The target is the putative catalytic core domain-containing protein of the NTP pyrophosphohydrolase MazG family, from Actinoplanes.

Target sequence: MDIWAEAKRWRSFLDERNGTSDLELTLRILKLTEESGEAAQAWIGMLGQNPRKGVTHTREQVAGELADVVFTALVALESIGVDAEEAVRSCAVKAATYLPPE

Starting minibinder: GLSKEERKKIVQETAAKIGALFAVAKDIIKRDGLSKEDEARAEKQIDKVTKAYKGIFVHEEDQELFEELIAGY

All structures and changes in binding here are predicted by a computational model, not measured.

## Trial 1: Y53→W

Does Y53→W in the starting binder improve binding, or is it a liability?

Prediction: It improves binding. In helix 2, the binder's Y53 rests against target T33 and G37 and hydrogen-bonds to the backbone of both. Tryptophan keeps the bond to T33 and lies over S36 and G37, while binder V49 gains contact with T33. Glycine leaves the target helix exposed, so a broader ring plausibly covers it better. This variant becomes the template, the best design so far, on which further substitutions are made.

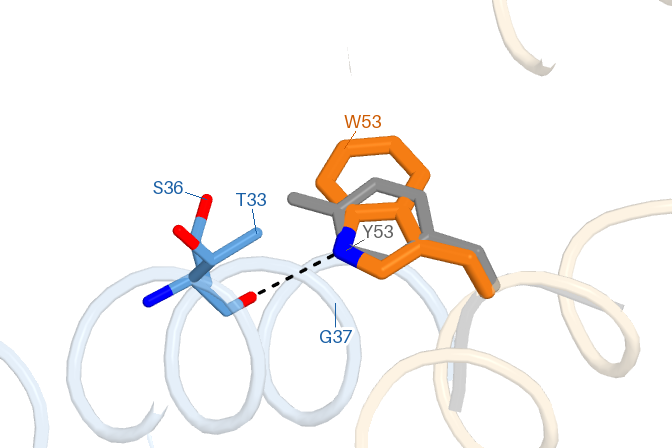
Y53→W beside target T33, S36 and G37, with the old side chain gray, the new one orange and target residues blue. Only one of the repeated predictions is pictured each time, with dashes for its possible hydrogen bonds; the discussion ignores those that don't recur across predictions.

## Trial 2: R31→Y + I46→L

Should the R31→Y + I46→L variant bind worse than the template?

Prediction: Yes, far worse. Binder R31, in helix 1, forms a salt bridge with target D22, whereas tyrosine finds no lasting contact. In helix 2, leucine at 46 sits more firmly against target L30 than isoleucine does. The lost charge pair is the likelier cause, though the substitutions are not tested separately. Neither is kept.

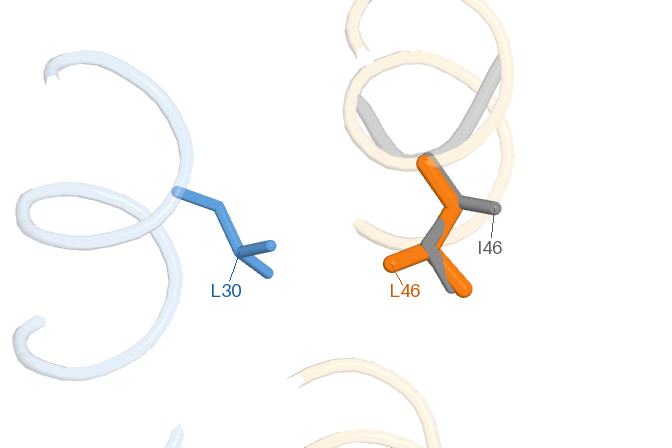
I46→L beside target L30.

## Trial 3: E43→Q + I56→V

Does E43→Q + I56→V leave binding unchanged?

Prediction: No, binding goes up. Both positions lie in binder helix 2. Residue 43 has no stable contact with the target in either form. I56 touches target A40, Q41 and I44, and the smaller valine reaches only I44 in this model. These contacts do not explain the gain, and neither substitution can be credited alone. Both enter the template.

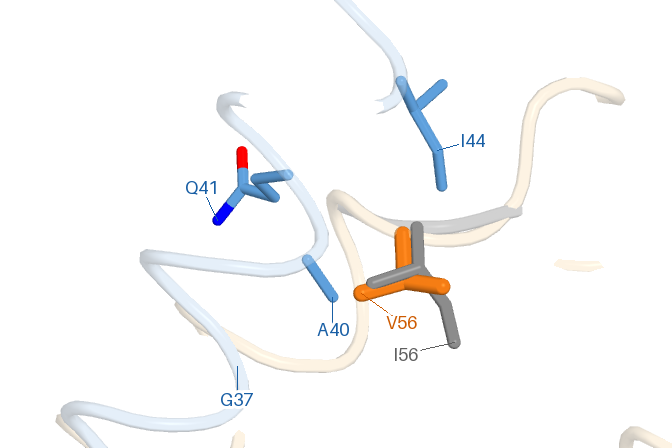
I56→V with target G37, A40, Q41 and I44.

## Trial 4: K8→R + E60→P

Does K8→R + E60→P leave the binder binding the target better or worse than the template?

Prediction: Neither; binding looks about equal. Position 8, in binder helix 1, stays positive and does not engage the target. In helix 3, proline replaces E60's salt bridge to target R52 with simple packing against that residue, suggesting that this charge pair is dispensable. The template stays as it is.

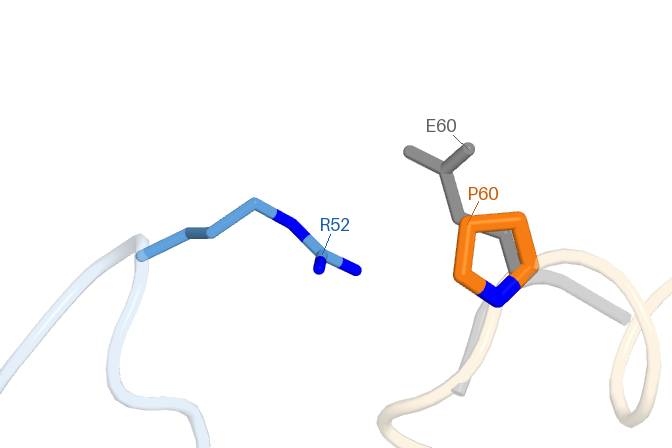
E60→P next to target R52.

## Trial 5: A25→L + V56→L

What does A25→L + V56→L mean for target engagement?

Prediction: Probably much weaker engagement. Binder A25, in helix 1, only grazes target L23, T26 and L30; leucine presses on these and on L27. Leucine at 56 extends from target I44 to A40 and Q41. Elsewhere, binder I28 gains target T26, but binder I29, Q45 and V49 lose target L23, K31 and T33, respectively. The added bulk may wedge the helices out of their close fit. The template is retained.

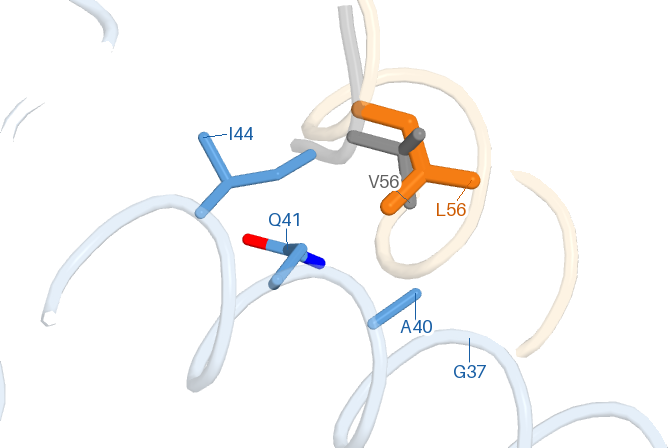
V56→L with target G37, A40, Q41 and I44.

## Trial 6: A23→L + Q45→M

Does A23→L + Q45→M improve binding, or is it a liability?

Prediction: Neither; it is neutral. Binder position 23, in helix 1, makes no consistent target contact either way. In helix 2, methionine preserves Q45's packing against target L27, L30 and K31 but gives up its hydrogen bond to E34. A long nonpolar side chain may suit the leucines well enough to offset that loss. Neither substitution is carried forward.

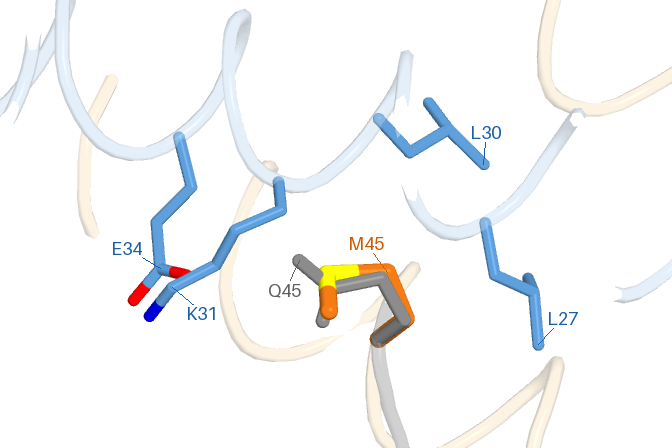
Q45→M among target L27, L30, K31 and E34.

## Trial 7: V56→D

Should the V56→D variant bind worse than the template?

Prediction: Yes, much worse. The binder's valine meets the nonpolar side chain of target I44. Aspartate instead lies against G37, A40 and Q41 and hydrogen-bonds to the Q41 backbone. Binder A52 also loses target E34, and binder V58 loses target Q49. Stripping water from a charged group on this largely nonpolar patch probably costs more than the new bond returns. The template keeps valine.

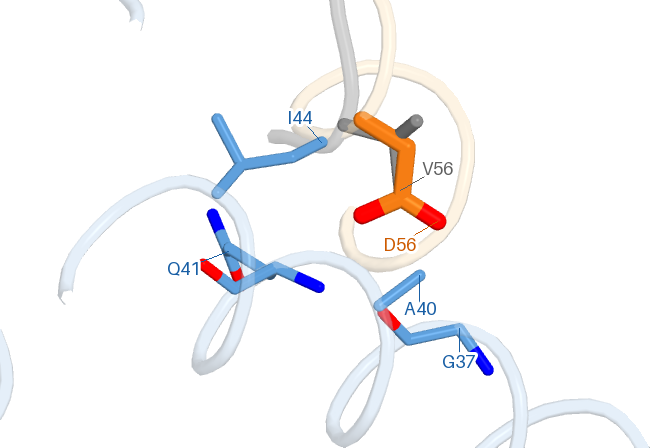
V56→D with target G37, A40, Q41 and I44.

## Trial 8: D38→I

Does D38→I leave binding unchanged?

Prediction: Yes, essentially unchanged. D38, early in binder helix 2, leans on target L23, which isoleucine only brushes despite being more hydrophobic. Binder A42 picks up target L23 and L27, while binder R41 loses L27. These small shifts appear to cancel, and the template keeps aspartate.

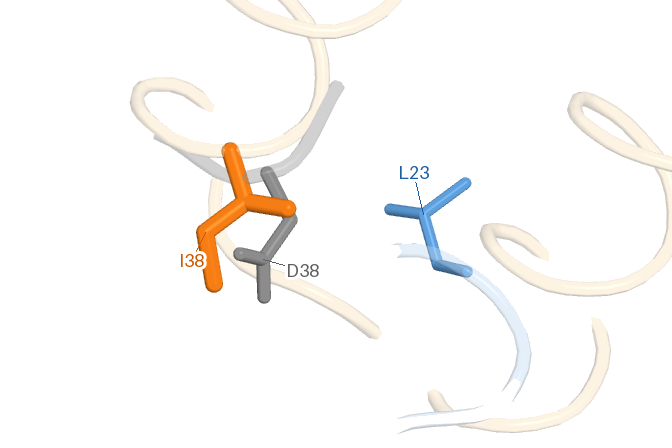
D38→I beside target L23.

## Trial 9: S35→P + I46→M

What is the consequence of S35→P + I46→M for target engagement?

Prediction: Probably stronger engagement. Binder position 35, in the loop before helix 2, has no regular target contact in either form, and methionine at 46 skims target L30 much as isoleucine does. Binder A42 gains target L27, while binder V49 loses target T33. The contacts offer no clear explanation. Proline might stiffen the loop, but its effect cannot be separated from methionine's. Both join the template.

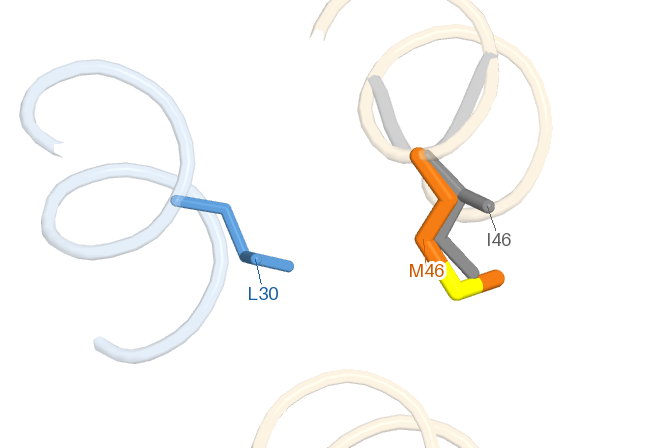
I46→M beside target L30.

## Trial 10: L34→I + V58→I

With L34→I + V58→I, does the binder hold the target better or worse than the template does?

Prediction: Neither; binding looks about the same. Both binder loop positions keep their partners: target L23 for residue 34, and target Q49 and N50 for residue 58. Binder A42 adds a contact with L23. These sites seem to tolerate an exchange between similar aliphatic side chains. The template is unchanged.

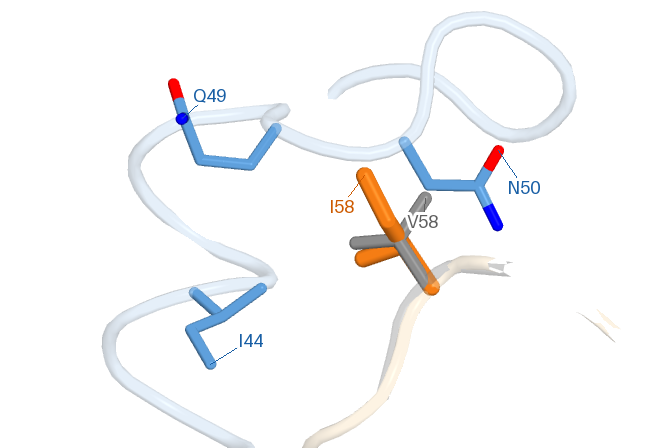
V58→I near target I44, Q49 and N50.

## Trial 11: L21→N + V58→E

Does L21→N + V58→E improve binding, or is it a liability?

Prediction: It is a serious liability. Binder L21, in helix 1, nestles against target L30, which the polar asparagine hardly reaches. Glutamate at 58 shifts from target Q49 and N50 to N50 and P51. Weaker hydrophobic cover over L30 is a plausible cause, although the new charge may contribute. Both substitutions are dropped.

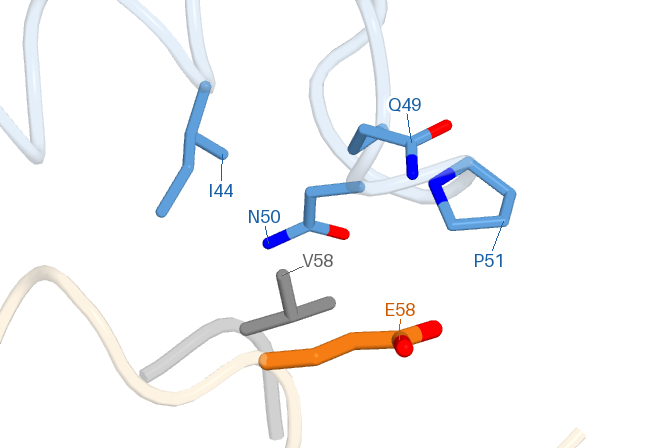
V58→E near target I44, Q49, N50 and P51.

## Trial 12: V49→K + V58→Q

Should the V49→K + V58→Q variant bind worse than the template?

Prediction: Yes, far worse. In the template, V49 of helix 2 sits on target L30 and E34, and V58 meets target Q49 and N50. The variant cannot be placed reliably on the target, so its contacts are unknown. Lysine might seem a good partner for E34, but it may be too long and polar for the valine's space. The pair is not kept.

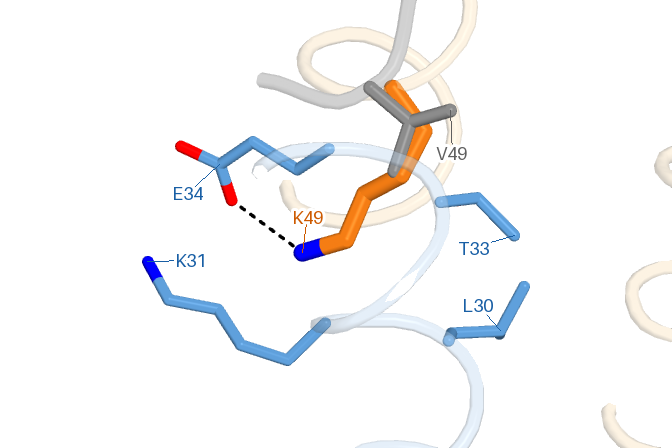
V49→K with target L30, K31, T33 and E34.

## Trial 13: A25→F + Q45→K

Does A25→F + Q45→K leave binding unchanged?

Prediction: No, binding falls sharply. The template's small A25 lies just within reach of target L23, T26 and L30, and its Q45 lies along target L27, L30 and K31 while bonding to E34. The variant's modelled position is too uncertain to give contacts. Phenylalanine may crowd the interface, as suspected for leucine in trial 5, and lysine may be repelled by target K31. The template stands.

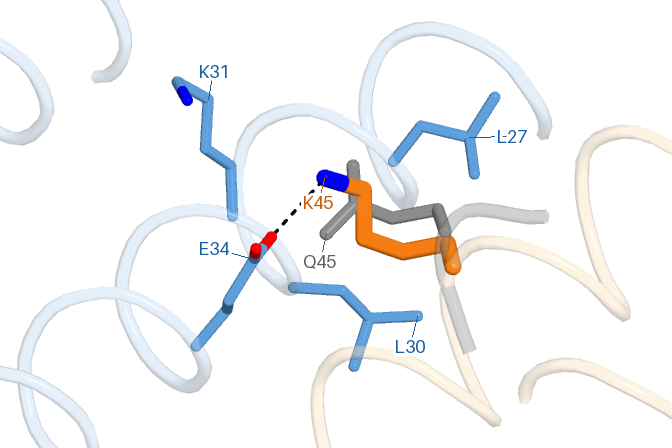
Q45→K with target L27, L30, K31 and E34.

## Trial 14: V56→K + E60→P

Does the V56→K + E60→P variant bind the target better or worse than the template?

Prediction: Much worse. In the current template, V56 contacts target A40, Q41 and I44; lysine retains only A40. Binder position 60 now has no persistent target contact as either residue, and binder W53 gains packing against target T33. Since E60→P is part of a neutral pair in trial 4, suspicion falls on lysine, which, like aspartate, brings charge to a mostly nonpolar patch. Neither substitution is adopted.

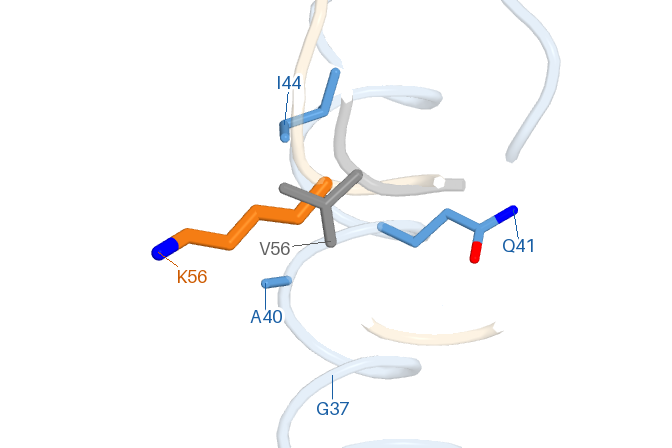
V56→K with target G37, A40, Q41 and I44.

## Trial 15: D27→N

How does D27→N affect target engagement?

Prediction: Probably no change in engagement. Neither aspartate nor asparagine at this position in binder helix 1 holds a contact with the target. Removing the charge while preserving the shape seems to matter little here, and the template keeps D27.

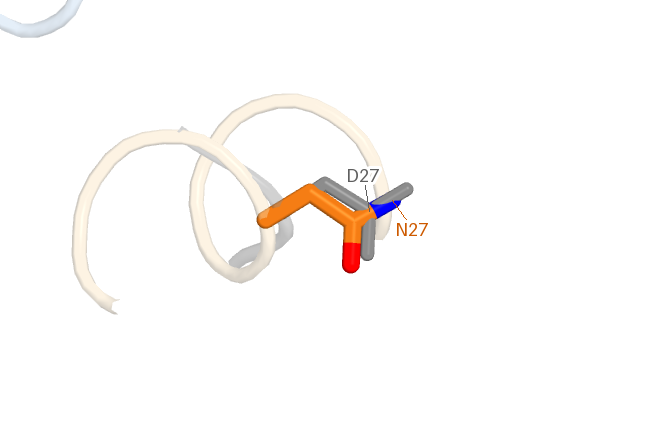
D27→N, with no target residue near enough to be drawn.

## Trial 16: V49→H

Does V49→H improve binding, or is it a liability?

Prediction: It is a major liability. Histidine keeps the valine's contacts with target L30 and E34 and adds packing and a hydrogen bond to T33. However, binder Q45, a helical turn away, loses target L30 and K31 along with its bond to E34. The larger, more polar ring seems to gain contacts at its neighbour's expense. Valine stays.

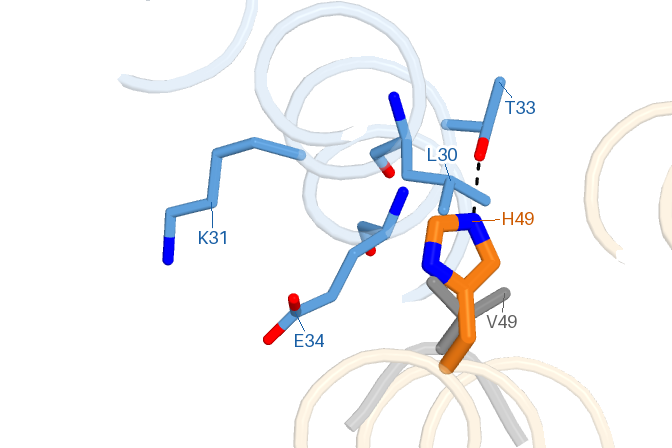
V49→H among target L30, K31, T33 and E34.

## Trial 17: I28→Y

Should the I28→Y variant bind worse than the template?

Prediction: Yes, by a wide margin. Tyrosine in binder helix 1 touches target D22 and L23 just as isoleucine does, but the salt bridge between binder R31 and target D22 disappears. The ring probably obstructs that pairing. Trial 2 loses the same bridge and also fares badly, strengthening the case that it matters. The template keeps I28.

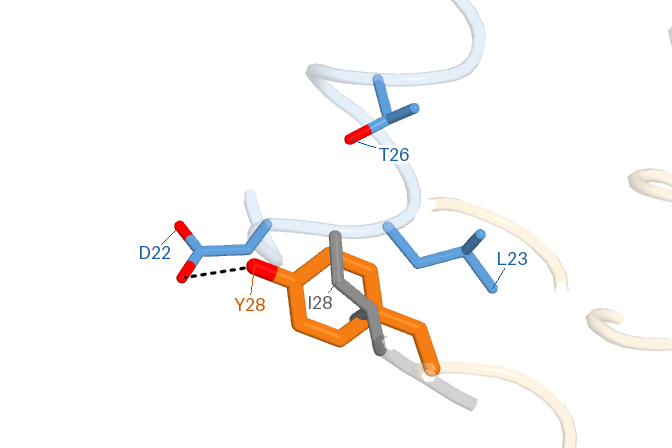
I28→Y beside target D22, L23 and T26.

## Trial 18: Q45→N

Does Q45→N leave binding unchanged?

Prediction: No, binding goes down. Asparagine carries the same amide on a shorter side chain. It still touches target L27 but loses L30, K31 and the hydrogen bond to E34, and binder A42 slips off target L27. Because methionine is tolerated in trial 6 without that bond, reach and packing appear more important than the amide. Q45 remains.

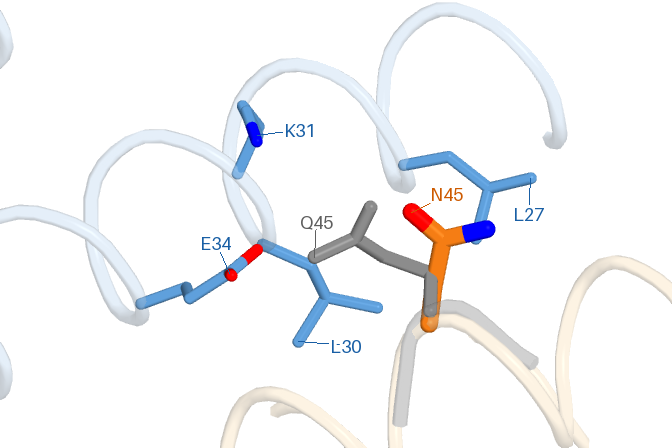
Q45→N with target L27, L30, K31 and E34.

## The resulting design

The best variant in the series is the template from trial 9, carrying Y53→W + E43→Q + I56→V + S35→P + I46→M. It is predicted to bind far better than the starting design, with a confidently modelled interface.

Final sequence: GLSKEERKKIVQETAAKIGALFAVAKDIIKRDGLPKEDEARAQKQMDKVTKAWKGVFVHEEDQELFEELIAGY

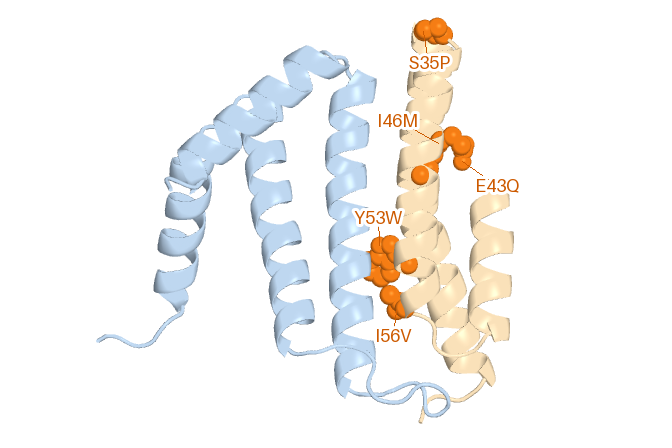
The whole final complex, with the target pale blue, the binder pale orange and side chains that differ from the start as orange spheres.

## What this target wants from a binder

The predictions favor close, mostly nonpolar packing along target L23, L27 and L30. Binder L21, F22 and V49 cover L30, binder I28, I29 and L34 surround L23, and binder A42 meets L27. Position 45 is best served by a long, uncharged side chain such as glutamine or methionine. Further along, the models prefer tryptophan at 53, over target S36 and G37, the only gain traced to a single substitution. They also favor a compact valine at 56, against target A40, Q41 and I44.

Among the salt bridges, the one from binder R31 to target D22 looks worth protecting. Binder R41 pairs with target E24 but is never varied. The binder's P35, Q43 and M46 accompany predicted gains, though their individual roles, like that of V56, are unresolved.

The predictions argue against charge at binder position 56, large polar residues at 49, an aromatic ring at 28 and a shortened side chain at 45. Paired substitutions also caution against bulk at 25 and polarity at 21. Extra contacts at one position are no assurance of better predicted binding, especially when neighbouring residues lose theirs.